# Mutating a minibinder against SixA

The target is the phosphohistidine phosphatase SixA from Cyanobacteriota.

Target sequence: MKIYLIRHGIAQERVGGEDNPQRALTPKGIAKTNQVAQKFKAIETLCNLILFSPYVRAKQSAQILLDYNLAPTMEENTALLPNGDIQSWIHWLQNSDYTEEDNLILVGHQPDLANWAEILIWGGNNGKITLKKAGIIGINILDMGNPIGNSELFLLTSPKWLLTPIDS

Starting binder, the first reference: QSFMERVEELGVALRRQARAAGYDNLTPIEAEAILIEVLAESLEARGLLTDEHRRQIAEWRRRNGQ

Here is the predicted structure of the unmutated complex.
Amino acid sequence: MKIYLIRHGIAQERVGGEDNPQRALTPKGIAKTNQVAQKFKAIETLCNLILFSPYVRAKQSAQILLDYNLAPTMEENTALLPNGDIQSWIHWLQNSDYTEEDNLILVGHQPDLANWAEILIWGGNNGKITLKKAGIIGINILDMGNPIGNSELFLLTSPKWLLTPIDS
Amino acid sequence: QSFMERVEELGVALRRQARAAGYDNLTPIEAEAILIEVLAESLEARGLLTDEHRRQIAEWRRRNGQ
Repeated sequence: MKIYLIRHGIAQERVGGEDNPQRALTPKGIAKTNQVAQKFKAIETLCNLILFSPYVRAKQSAQILLDYNLAPTMEENTALLPNGDIQSWIHWLQNSDYTEEDNLILVGHQPDLANWAEILIWGGNNGKITLKKAGIIGINILDMGNPIGNSELFLLTSPKWLLTPIDS
Repeated sequence: QSFMERVEELGVALRRQARAAGYDNLTPIEAEAILIEVLAESLEARGLLTDEHRRQIAEWRRRNGQ
């Protein structure tokens, strides 16, 4: 199973340092997320599902990905909230109908998604992975029954790298 | 499709998406300014930003008060 951990796009500034769940994507965030979604088609033709954090900026980012037909459907998942528990997501996955042959997109937050990537790869995290807004981490889940410390990193990229042409 | 035609087309789409996200007051000029920034950054990163693109952007900025 491949999973693509995608950080939400550029959102409105925090007011008074507060992380408001209702902070929307900026117009620039919308435009840049559309460009990233277009380029994602060259990475993976179709995933089976888009999971997204309940936060407005994550839902809006997931909707843009859905509008590019990167998956047939999208679903909210509270494990993708800030400070969300990876064990809750693993439990959800293991109780789902998804198999080793399926691919998922997970839209969430920094540092949570980067921490999940390290936990899946190494069984713990040291804050060594940086995920940019609208950036992507690709993970191979080799064992859905025991994914922690048993998964592989195959992609870490940002809009700057994605939007740079490899061919014209 | 020319660069400025693409800016205009994507600007219309951006205004629609931005309105759905609660940005009811995004003008056509503001949307085009955002798309010019995003597309020019992308073209420059690809090594595809031409002198024609730069001339068209400069003309657009003069016409619209930057």

All structures and mutation effects here are computed predictions, not measurements.

## Round 1: Y23I/L26Y/I34V/R46V

In the binder's loop, Y23 hydrogen-bonds to target Q12 and the L25 backbone, while L26 grazes target P27. On helix 2, I34 rests against target P27 and K28, and R46 hydrogen-bonds to the target's L163 backbone. Following these mutations, the design is predicted to bind far less tightly, with no reliable pose. Losing the tyrosine's hydrogen bonds is one possible cause among several.

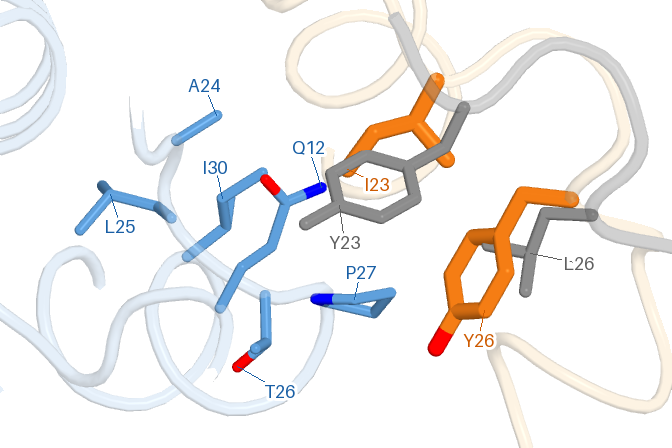
Y23I and L26Y near target Q12, L25 and P27, with old side chains gray, new ones orange and target residues blue. These views use one predicted model apiece and draw its polar contacts as dashes; some don't hold up in repeat predictions, and the text doesn't count them.

## Round 2: I34R

Binder I34 covers target P27 and K28. Relative to the reference, I34R makes the design a far poorer predicted binder. Its placement becomes uncertain, probably because arginine replaces a compact nonpolar contact with a positive charge beside a lysine.

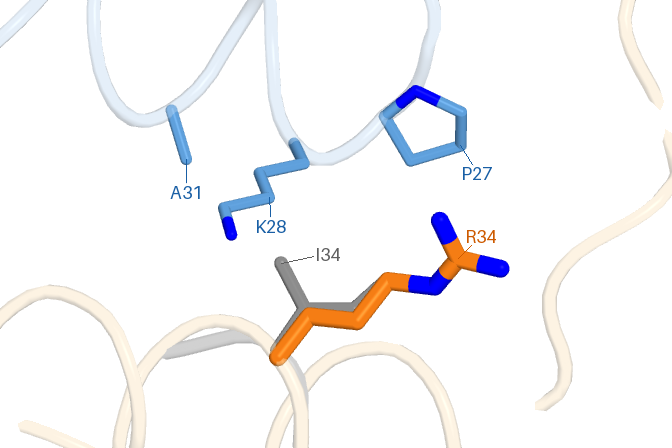
I34R overlaid on the reference pose, beside target P27, K28 and A31.

## Round 3: Y23R

Besides hydrogen-bonding, binder Y23 lies along target L25, T26 and P27. Versus the reference, the Y23R variant is predicted to be much the weaker binder, and no dependable pose emerges. A flexible arginine apparently cannot replace a ring that both packs and positions a hydroxyl.

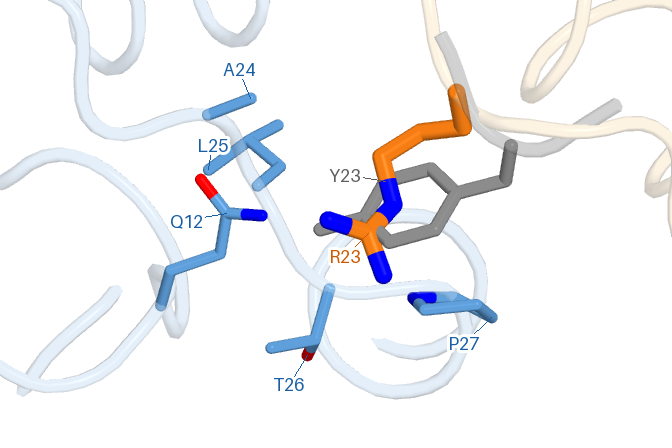
Y23R beside target Q12, L25, T26 and P27.

## Round 4: Q17R/V38H

Q17 on helix 1 touches target I30 and hydrogen-bonds to N34, while V38 on helix 2 meets target K28 and K32. Per the model, binding after Q17R/V38H moves sharply downward. The new contacts cannot be trusted, but either larger side chain might crowd the target helix.

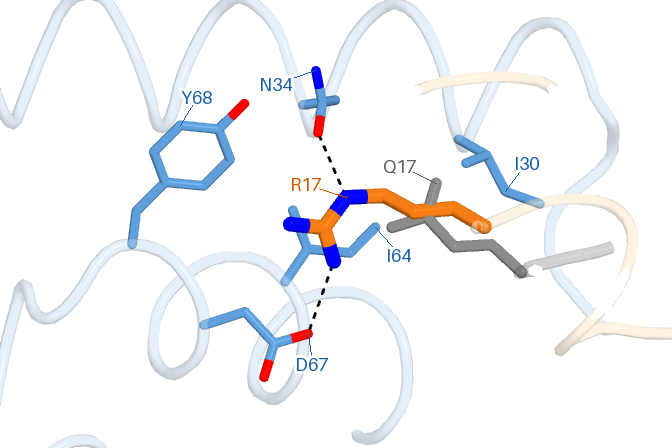
Q17R among target I30, N34, I64 and D67.

## Round 5: A18V

A18 on helix 1 only brushes target I30. Following A18V, the design is expected to bind less tightly. Valine reaches target P27, so the contacts do not explain the decline, though valine's lower helix preference may matter.

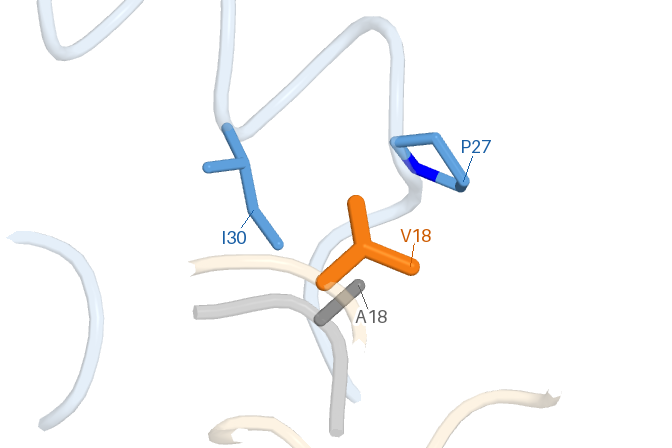
A18V beside target P27 and I30.

## Round 6: A18S/Y23K/L39H/A45L

Alongside the hydrogen-bonding Y23, this round changes A18 and L39, which skim target I30 and Q35 respectively, and A45 on helix 2, which has no stable contact. Relative to the reference, the set makes a far poorer predicted binder, without a credible pose. Removing Y23 could suffice, given round 3, but is not isolated here.

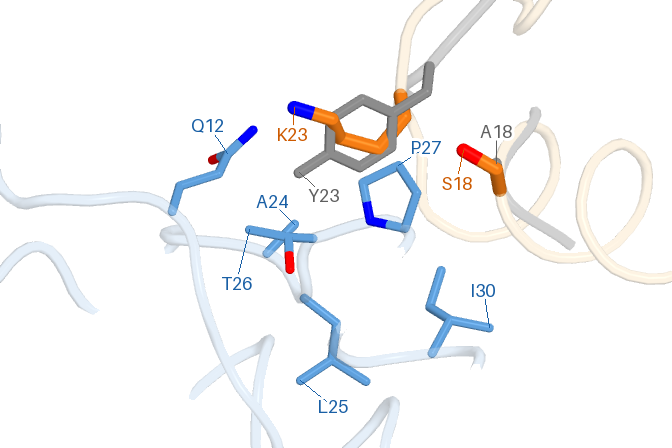
Y23K and A18S near target Q12, L25, P27 and I30.

## Round 7: L39I

L39 on helix 2 scarcely reaches target Q35. Versus the reference, the L39I variant is predicted to be about equally good. Isoleucine meets target I166, suggesting that this peripheral site tolerates a similar nonpolar residue. The mutation is not kept.

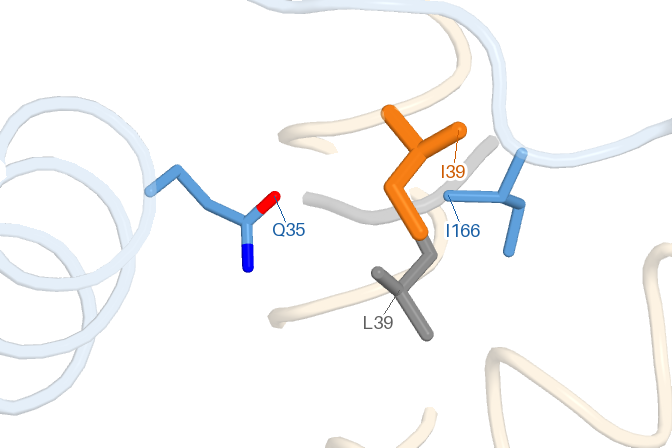
L39I with target Q35 and I166.

## Round 8: R6N/Q17L/S42T/R46Y

Binder R6 grazes target Q35 and Q38, and binder S42 grazes L163. Binder Q17 and R46 hydrogen-bond to target N34 and the L163 backbone, respectively. Per the model, binding after these mutations moves far downward. No pose is convincing, and disruption of those hydrogen bonds is only a possible explanation.

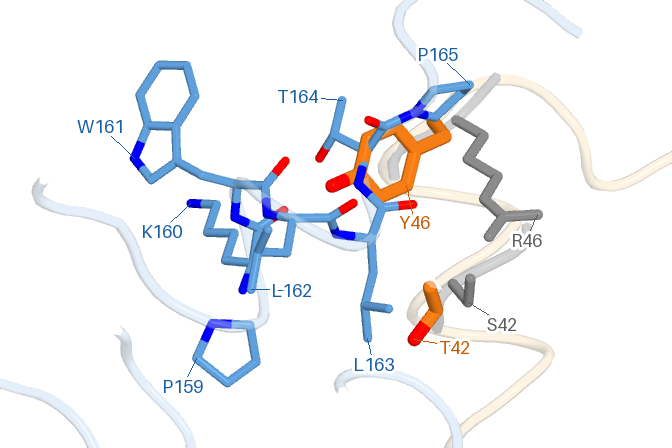
R46Y and S42T overlaid on the reference pose, along target P159 through P165.

## Round 9: Y23H/L26F/S42N/R46L

The binder's loop residues Y23 and L26 sit by target P27, and its S42 and R46 by target L163. Following these mutations, predicted binding is far less tight, and the pose is unresolved. Histidine is aromatic but may be too short to reproduce the tyrosine's bonds, although the other changes could also contribute.

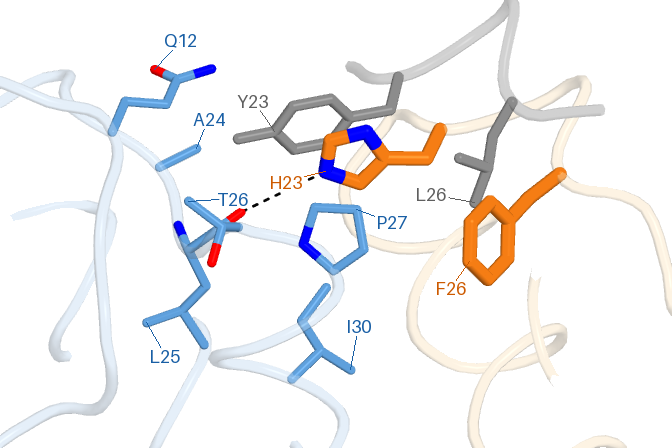
Y23H and L26F near target Q12, L25 and P27.

## Round 10: L26Q/I34T

Binder L26 lightly touches target P27, and binder I34 leans on P27 and K28. Relative to the reference, still the starting design, L26Q/I34T makes a much poorer predicted binder with no settled placement. Both replacements are polar, which probably suits the proline's nonpolar ring poorly.

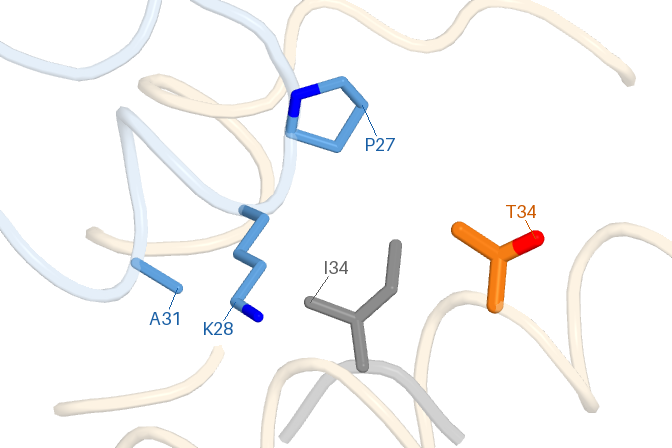
I34T overlaid on the reference pose, beside target P27, K28 and A31.

## Round 11: L10F/A20R

Neither L10 nor A20, both on helix 1, contacts the target consistently. Versus the reference, the L10F/A20R variant is predicted to be the stronger binder, and it becomes the reference.

F10 lies against target N34, Q35, Q38 and Y68, while R20 touches target Q63 and forms a salt bridge with D67. Binder Q17 gains target I64 and D67, though E41 loses its bridge to target K32. A broader helix 1 footprint probably helps, but neither mutation can be credited alone.

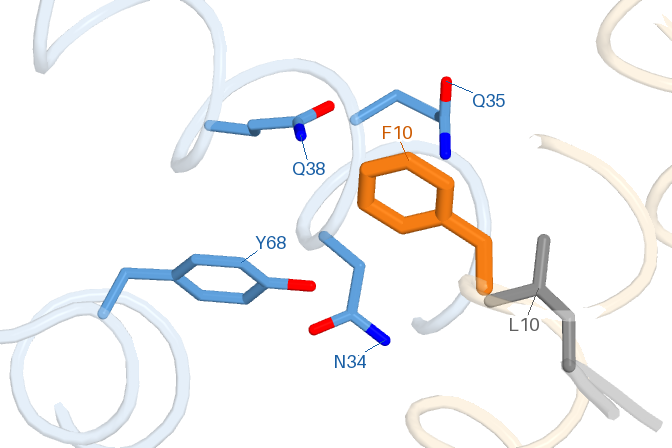
L10F among target N34, Q35, Q38 and Y68.

## Round 12: Q17S

Binder Q17 now contacts target I30 and I64 and hydrogen-bonds to D67. Per the model, binding after Q17S moves upward, and the mutation is carried forward.

Both S17 and the binder's A13 backbone hydrogen-bond to target N34, and binder E41 regains its bridge to target K32. The shorter side chain may let helix 1 settle more snugly around N34.

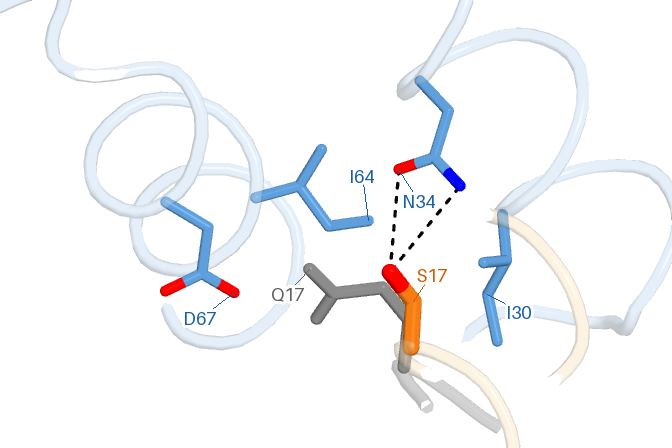
Q17S among target I30, N34, I64 and D67.

## Round 13: F10L/S42D

Binder F10 rests on target Q35 and Q38, while S42 skims target P159, K160, L163 and T164. Following F10L/S42D, the design is expected to bind about as tightly as the reference, which stays unchanged.

L10 retains target Q35, and D42 just reaches target L163. Binder S17 and L48 gain packing while the E41 bridge and some helix 2 contacts disappear, so gains and losses may cancel.

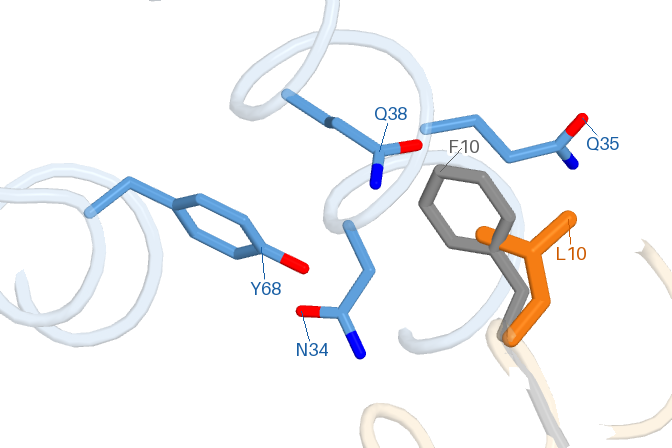
F10L among target N34, Q35, Q38 and Y68.

## Round 14: S42D

Binder S42, at the edge of the target's C-terminal segment, now changes alone. Relative to the reference, S42D makes a poorer predicted binder and is dropped.

D42 contacts target L163 without forming a salt bridge, and binder E41 again loses target K32. An unpaired charge beside E41 may be costly. The comparison also suggests that F10L offsets this cost in round 13, so position 10 need not be aromatic.

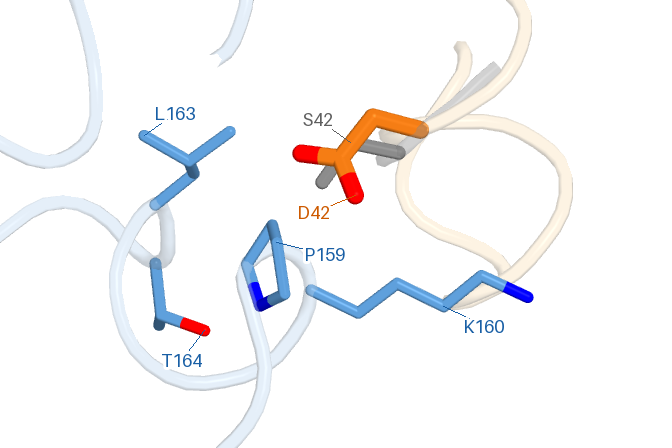
S42D near target P159, K160, L163 and T164.

## Round 15: R6M/R20A/S42D/R46E

On helix 1, R6 touches target P165 and R20 pairs with target D67. On helix 2, S42 makes only glancing contacts, and R46 lies against target W161 and T164. Versus the reference, this variant is predicted to be the stronger binder, and all four mutations are kept.

M6 and A20 make no lasting contact. D42 now forms a salt bridge with target K32, which binder E41 releases, and E46 lies along target P159, K160 and L163. Removing arginines and adding acids plausibly suits this lysine-bearing surface. Since S42D alone is unfavorable, its effect appears to depend on the accompanying changes.

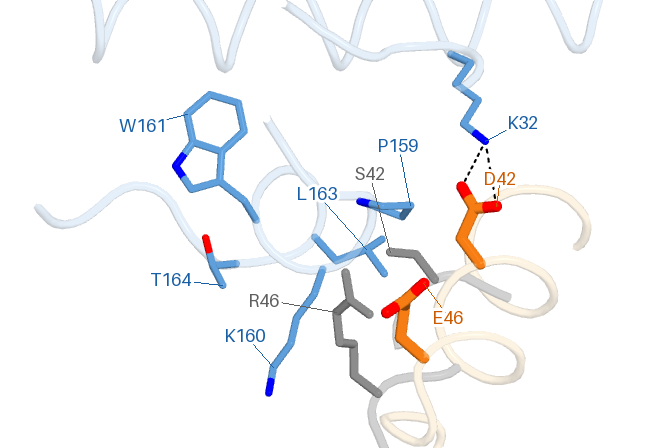
R46E and S42D near target K32, P159, K160 and L163.

## Round 16: A21V/Y23R/L39M/D42F

Binder A21 brushes target I30 and Q60, and L39 brushes target Q35. Y23 bonds to target Q12 and L25, and D42 pairs with target K32. Per the model, binding after these mutations moves steeply downward.

V21 and F42 gain packing, and M39 remains marginal. R23 keeps the bond to the target's L25 backbone but loses Q12, while F42 cannot form the salt bridge. Added nonpolar contact apparently fails to repay these losses and the reduced packing around target N34.

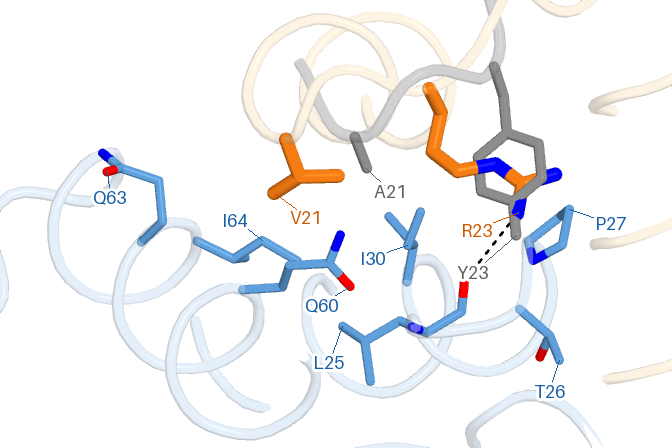
Y23R and A21V near target L25, P27, I30, Q60 and I64.

## Round 17: L14F/Y23E/L35E/V38L

L14 on helix 1 covers target P27, I30 and A31, and Y23 holds its loop hydrogen bonds. On helix 2, L35 meets target A31 and V38 meets target K28. Following these mutations, the design is predicted to bind far less tightly and is set aside.

F14 keeps the same partners and L38 gains some, but E23 loses the hydrogen bonds, E35 disengages, and binder A13 releases target N34. The glutamates are plausible culprits, suggesting that negative charge suits only certain sites, although the bulkier residues could also shift the helices.

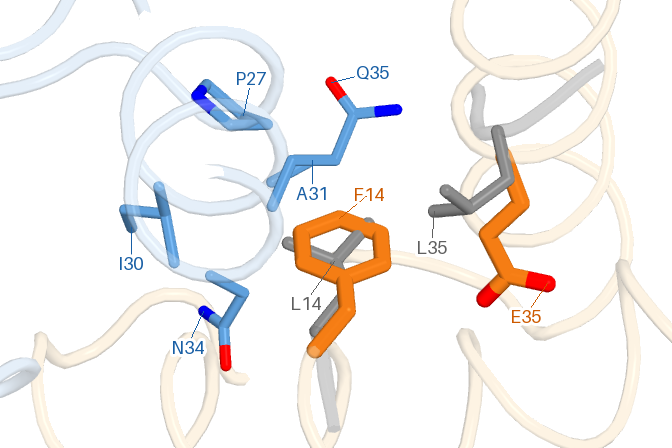
L14F and L35E near target P27, I30, A31 and N34.

## What the predictions favor

The best design comes from round 15 and is predicted to bind far better than the start. It carries R6M/L10F/Q17S/S42D/R46E, with position 20 back to alanine.

Final sequence: QSFMEMVEEFGVALRRSARAAGYDNLTPIEAEAILIEVLAEDLEAEGLLTDEHRRQIAEWRRRNGQ

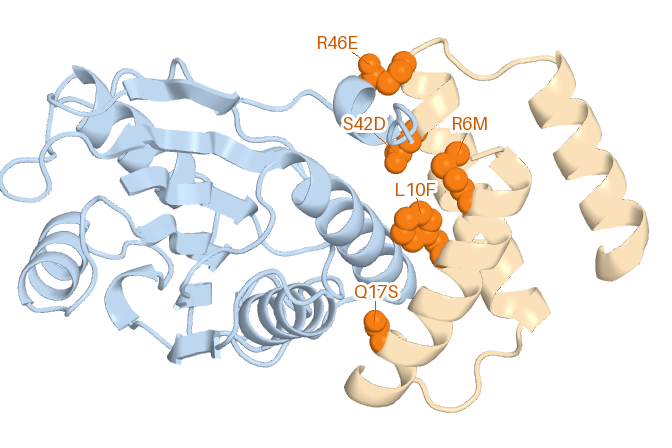
The final complex, with the target pale blue, the binder pale orange and side chains that differ from the start as orange spheres.

The predictions favor a nonpolar center, with binder L14, I34, L35 and V38 covering target P27, K28, I30 and A31. Beside it, they favor tyrosine at binder position 23, bonding to target Q12 and the L25 backbone. Every variant replacing Y23 or I34 fares far worse, though only arginine is tested alone at either site.

On helix 1, they favor a small polar serine at 17, bonding to target N34, and accept phenylalanine or apparently leucine at 10. On helix 2, they favor acids facing lysines: binder E37 and E41 at target K28, D42 at target K32, and E46 against target K160. The last two are supported only as part of a combined change that also removes R6 and R20.

They argue against replacing Y23, putting charge into the nonpolar center, enlarging A18 to valine, introducing D42 alone, or trading hydrogen bonds and salt bridges for bulk.